# Pairing strands with a Streptomyces phosphopantetheinyl transferase

The starting design is an 81-residue minibinder that lays one of its strands alongside a strand of its target, a 4'-phosphopantetheinyl transferase family protein from Streptomyces. All structures and binding outcomes here are computed predictions, not laboratory measurements.

Target sequence: MHFSLSHSGGGVLLAFAASPVGVDLQRVPNLKVADRVADLLTAEERQELAAHDVLTRPTAFARVWTRKEAYLKGLGMGLGRAPSLDYLGAGEAPVSPAGWCVRDVTAGSGYAAAVAVRLEEVDTI

Starting design: MPFPKSADVYVKRGLDAEEEEPFTIRDRTRDPDLALVLALAELPPAYRPGADDDDDDDVNVVIARFPGVEEPIEMLMPRNQ

In silico complex, binder last:
Amino acid sequence: MHFSLSHSGGGVLLAFAASPVGVDLQRVPNLKVADRVADLLTAEERQELAAHDVLTRPTAFARVWTRKEAYLKGLGMGLGRAPSLDYLGAGEAPVSPAGWCVRDVTAGSGYAAAVAVRLEEVDTI
Amino acid sequence: MPFPKSADVYVKRGLDAEEEEPFTIRDRTRDPDLALVLALAELPPAYRPGADDDDDDDVNVVIARFPGVEEPIEMLMPRNQ
């Protein structure tokens, strides 16, 4: 049994899975924080975020950030792997890295959340 | 052993909160294709930073109990983050 926990403000998100799993829950930050932390993302993700106006960009950032953090937690690497190494995208749905399923989780107003689960490979064939 | 189909997930306000009613996380969803259970909640004010002005030790204990599994999963969640 694998598990992951994330909390932000009063919100909490937990996952339990048969395979490696990561979750992240983030309160949507203000624009200044969103723009500053976005420097850690891939160049493509930064360009996608820059296309958002000031009203929507913090929410879009939080979606990318939670996708990325969930994936990095699932890898078991956390801070040991730079967020700029893997493209997950700022689009409507995340781009899942090979061998993983990354999904957004509906977390309510003012939050973004995501889960990443490693896909089981059928090696017995 | 099949992956459990559900979990009872709840939060206690500290290591010694045995006699208090815990907060149950009711929003629990399951994805059998991924063998995944998610639990999501907004915690009541007593479980958040700045509750009570008690200092603290200030952890919440998150507990997950699965049908047919004797040992629960327990996780510490600091309130002051």

The binder's third strand and its flanking loops form a ladder of backbone hydrogen bonds with target Gly10, Val12, Leu14, Phe16 and Ala18. Beside this pairing strand, the fourth and fifth strands cover a hydrophobic patch that includes target Phe3, Leu5, Leu14 and Phe16.

Each trial makes substitutions in the best binder so far, called the baseline. They carry forward only if the variant improves on it.

## The pairing strand and the binder's N-terminus

What happens with L34F, L36P, V37N and A41I? Binder Leu34 rests on target Cys101, and Leu36 on target Val115. Binder Val37 touches target Phe16 and bonds to its backbone, while Ala41 bonds to target Val12.

Prediction: The set greatly diminishes binding, leaving no reliable pose. Proline lacks a backbone NH and may disrupt the strand, but its effect cannot be separated from the others.

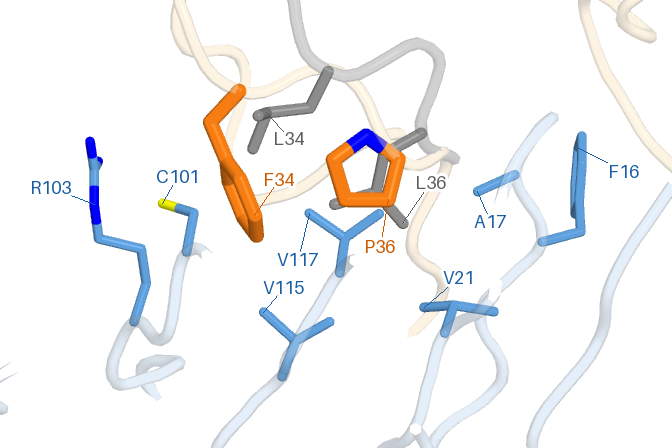
L34F and L36P near target Cys101, Arg103, Val115 and Val117, with old side chains gray, new ones orange and target residues blue. Each close-up shows one of several predicted models, with close polar atoms joined by dashes; the text goes by what most predictions agree on, which may be fewer bonds.

How about L36F, V37E, L38V and R48L? The binder's three strand residues contact target Ala15, Phe16 and Val115, and its loop residue Arg48 leans on target Gly10.

Prediction: Binding diminishes sharply, and the binder's placement becomes uncertain. A charge beside target Phe16 could be costly, as could reshaping the leucines on either side.

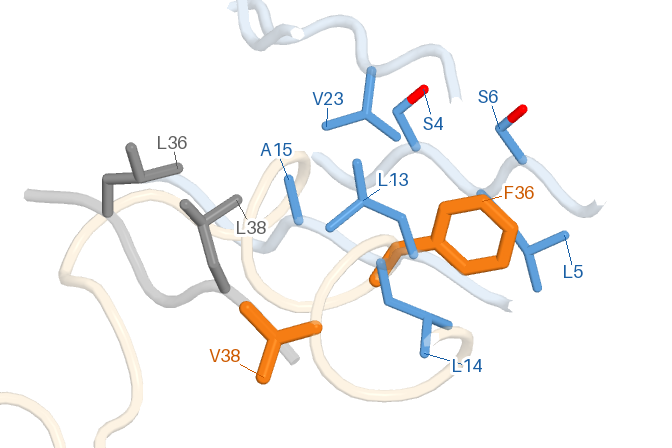
L36F and L38V, shown with target Leu13, Leu14, Ala15 and Val23.

What does M1L do? The binder's first residue sits in a loop and has no consistent contact with the target.

Prediction: It boosts binding, so M1L joins the baseline. The leucine makes no steady contact either, though binder Pro78 gains a backbone hydrogen bond to target His7. Any effect is presumably indirect.

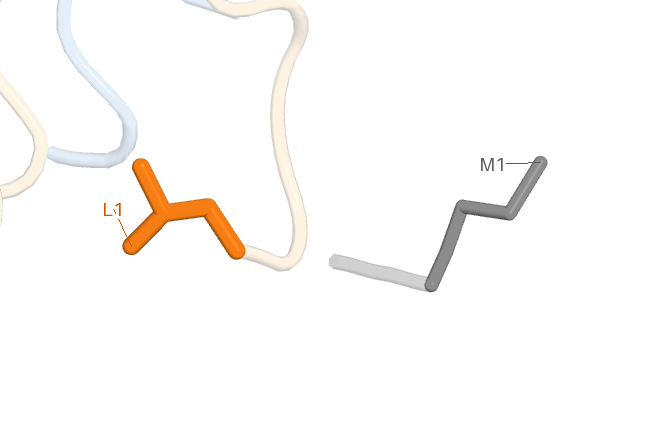
M1L, with no target residue close enough to be drawn.

And V37M? In the baseline, binder Val37 pairs its backbone with that of target Phe16.

Prediction: This substitution diminishes binding severely, with no dependable pose. Valine's branched shape favors strands, and flexible methionine may hold this stretch in place less well.

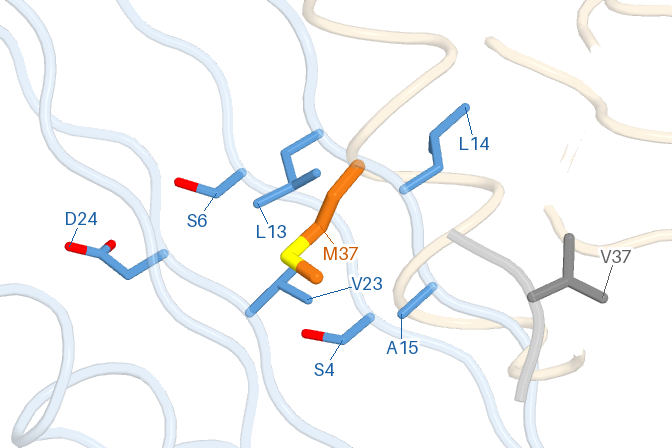
V37M, shown with target Leu13, Leu14, Ala15 and Val23.

What follows from L36D, V37L, A41Q and M75V? Binder Leu36 touches target Val115, while Val37 and Ala41 bond to target Phe16 and Val12. Met75, on the binder's fifth strand, spans target Phe3, Leu5, Leu14 and Phe16.

Prediction: Together they greatly diminish binding, and no clear complex emerges. Placing aspartate at a hydrophobic contact and shortening Met75 are both plausible causes.

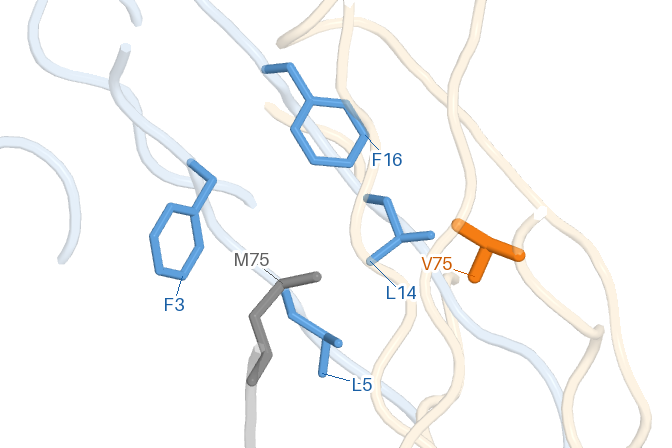
M75V among target Phe3, Leu5, Leu14 and Phe16.

## Along the flanks of the pairing strand

How does R26L fare? Arg26, on the binder's second strand, only grazes target Ala107.

Prediction: Binding is strongly diminished, and the pose is no longer trustworthy. So faint a contact does not explain the loss.

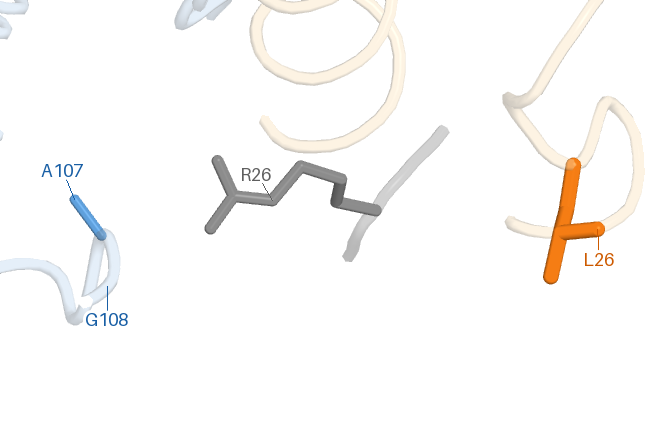
R26L beside target Ala107 and Gly108.

What about D31Y, A35V, M75L and M77Q? In a binder loop, Asp31 forms a salt bridge with target Arg103 and Ala35 bonds to the backbone of target Ala18. Binder Met75 covers the hydrophobic patch, and Met77 meets target Leu5, His7 and Val12.

Prediction: The combination diminishes binding heavily, leaving the arrangement unresolved. Tyrosine cannot keep the salt bridge and glutamine brings polarity to a mostly nonpolar site, so either might contribute.

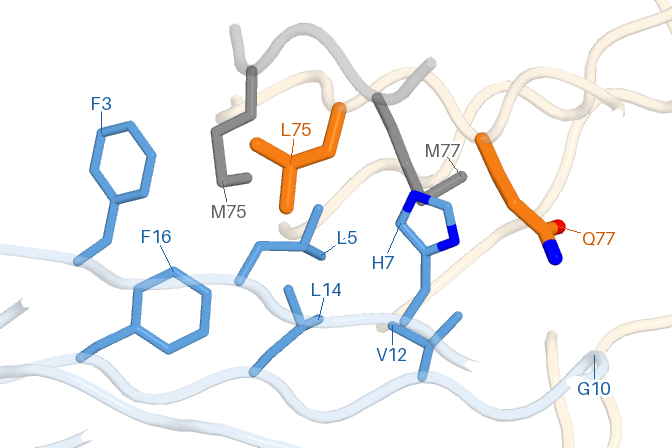
M75L and M77Q near target Phe3, Leu5, His7, Val12 and Phe16.

What is the effect of L40M? From the pairing strand, binder Leu40 lies against target Leu13 and Ala107.

Prediction: Modest as the chemical change is, binding diminishes greatly and no convincing pose remains. Branched leucine may fit this spot better than a linear side chain does.

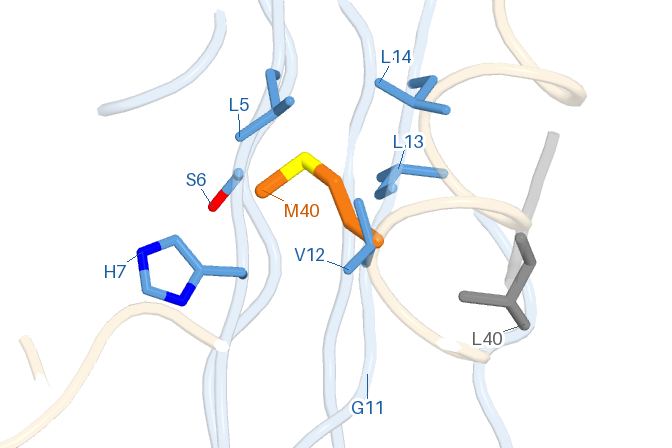
L40M, shown with target Val12, Leu13 and Leu14.

## The loops and the hydrophobic patch

Where do P4A, F23V, R48L and F66Y lead? All lie in binder loops. Pro4 touches target Met1, Phe23 target Val12, Arg48 target Gly10, and Phe66 both target Met1 and Phe16.

Prediction: They sharply diminish binding, and the binder cannot be placed with confidence. Several peripheral contacts change at once, so this trial singles out none.

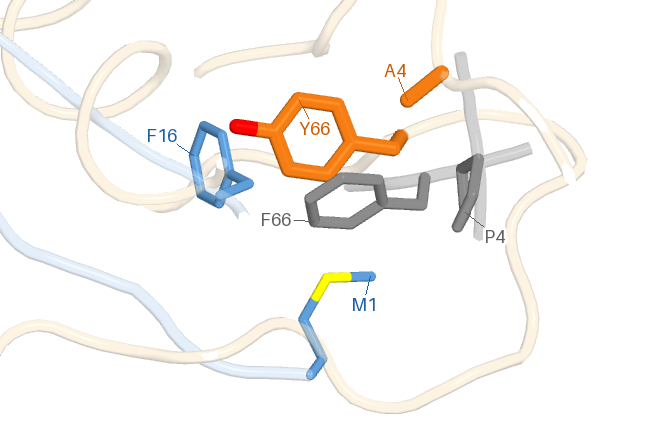
F66Y and P4A beside target Met1 and Phe16.

What does A35L bring? Just before the pairing strand, binder Ala35 makes a backbone hydrogen bond with target Ala18.

Prediction: Binding diminishes by a wide margin, without a settled pose. A larger side chain may crowd this end of the ladder.

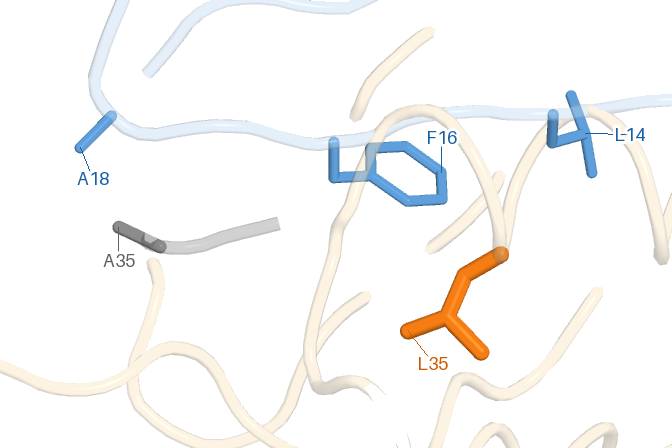
A35L near target Leu14, Phe16 and Ala18.

How does the design respond to V62F? Val62, on the binder's fourth strand, sits against target Leu5.

Prediction: The substitution greatly diminishes binding and leaves the docking uncertain. The ring is probably too bulky for the space valine occupies.

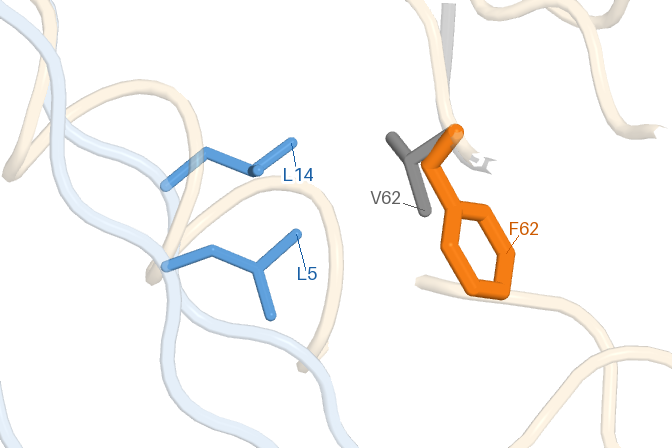
V62F beside target Leu5 and Leu14.

What about F66Y alone? The ring of binder Phe66 rests on target Met1 and Phe16.

Prediction: One added hydroxyl diminishes binding drastically, and no reliable pose survives. That polar group may be hard to accommodate among nonpolar neighbors. F66Y could therefore account for the loss in the earlier loop trial, though its companions there may also do harm.

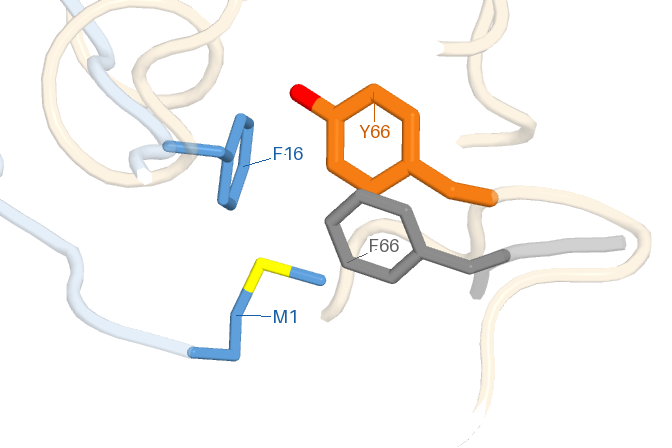
F66Y next to target Met1 and Phe16.

What comes of L43A? Just past the pairing strand, binder Leu43 bonds to the backbone of target Gly10 and touches target Val12.

Prediction: Binding diminishes. Alanine keeps the hydrogen bond but no longer reaches target Val12, suggesting that the side-chain contact adds something beyond backbone pairing.

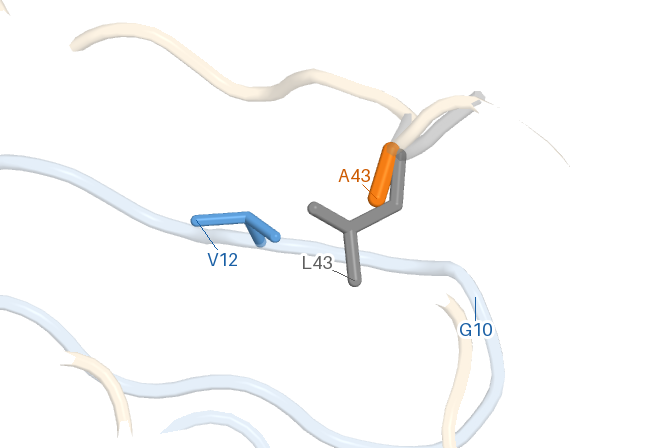
L43A beside target Gly10 and Val12.

## Around target Val12, Leu14 and Phe16

How do V37L, A39V, A41L and F66P combine? Binder Val37, Ala39 and Ala41 pair with target Phe16, Leu14 and Val12 respectively, with Ala39 also nestling against its partner. Binder Phe66 contacts target Met1 and Phe16.

Prediction: On balance they diminish binding, although all three backbone pairings persist. Binder Leu37 now touches target Phe16, Leu41 reaches target Val12 and Leu14, and Leu43 settles against target Gly10. However, binder Val39 lacks alanine's packing on target Leu14, and Pro66 has no lasting contact. Losing the aromatic ring may outweigh the gains.

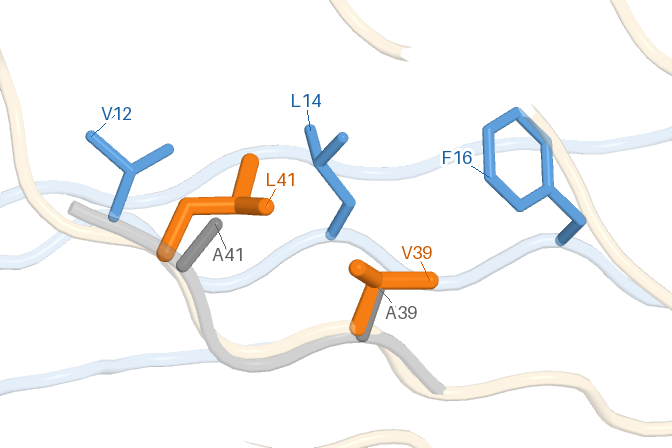
A41L and A39V along target Val12, Leu14 and Phe16.

What happens with A7I, F23A, V37L and M77L? Binder Ala7, in a loop, just brushes target Phe16, the backbone partner of binder Val37. Binder Phe23 and Met77 both touch target Val12, with Met77 also meeting target Leu5 and His7.

Prediction: Binding is greatly diminished, with no credible pose. Every replacement is nonpolar, which suggests a problem of shape, but not at which position.

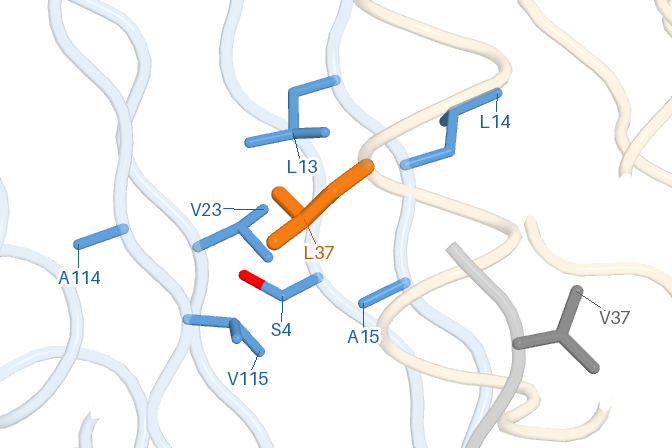
V37L, shown with target Leu13, Leu14, Ala15 and Val115.

And I73M? Ile73, on the binder's fifth strand, presses against target Phe3 and Phe16.

Prediction: The swap strongly diminishes binding, and the binder's position becomes doubtful. Isoleucine's compact, branched shape may suit both the strand and these rings better.

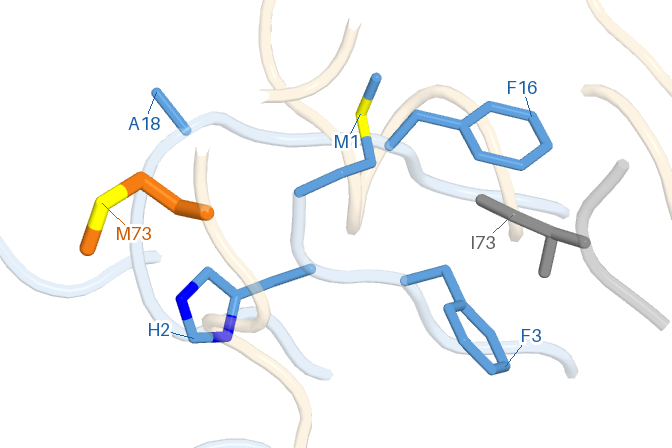
I73M near target Met1, Phe3 and Phe16.

What do F23M, R28L, A39V and E70D do together? Binder Phe23 rests on target Val12, and Ala39 both pairs with and touches target Leu14. The binder's loop residues Arg28 and Glu70 make no regular target contact.

Prediction: They greatly boost binding, and all four enter the baseline. Binder Val39 keeps both interactions with target Leu14, Met23 only skims target Val12, and Leu28 and Asp70 still lack steady contacts. Binder Pro78 loses its bond to target His7, so that bond appears dispensable. Valine may stabilize the pairing strand, but A39V also appears in an unfavorable combination, and no substitution here can take sole credit.

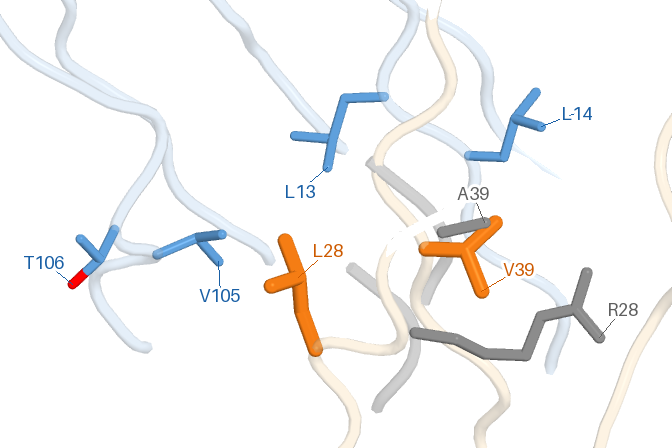
A39V and R28L near target Leu13, Leu14, Val105 and Thr106.

## The whole interface

The best design carries M1L, F23M, R28L, A39V and E70D. It is predicted to bind far better than the starting design, with a confidently modelled interface.

Final design: LPFPKSADVYVKRGLDAEEEEPMTIRDLTRDPDLALVLVLAELPPAYRPGADDDDDDDVNVVIARFPGVDEPIEMLMPRNQ

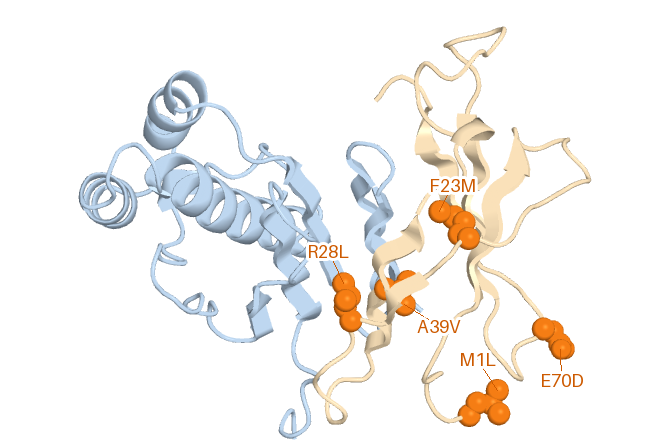
The final complex, with the target pale blue, the binder pale orange and side chains that differ from the start as orange spheres.

The predictions favor a binder that pairs with the target's strand, using the backbones of Ala35, Val37, Val39, Ala41 and Leu43 to bond with target Ala18, Phe16, Leu14, Val12 and Gly10. Along this ladder, single substitutions favor small alanine over leucine at 35, branched valine and leucine over methionine at 37 and 40, and leucine over alanine at 43. Binder Leu38 and Leu40 add nonpolar packing around target Leu13, and Asp31 retains its salt bridge to target Arg103.

Over the hydrophobic patch, the predictions favor compact Val62, branched Ile73 and the plain aromatic ring of Phe66 on the binder. Its Met75 and Met77 also spread across this surface, although, like Asp31 and Leu38, they are changed only in combinations.

The changes to avoid are extra bulk at binder positions 35 and 62, a hydroxyl on the ring at 66, and methionine at 37, 40 or 73. Binder Arg26 is also worth keeping despite its faint contact. In these predictions, a side chain needs the fitting shape as well as hydrophobic character.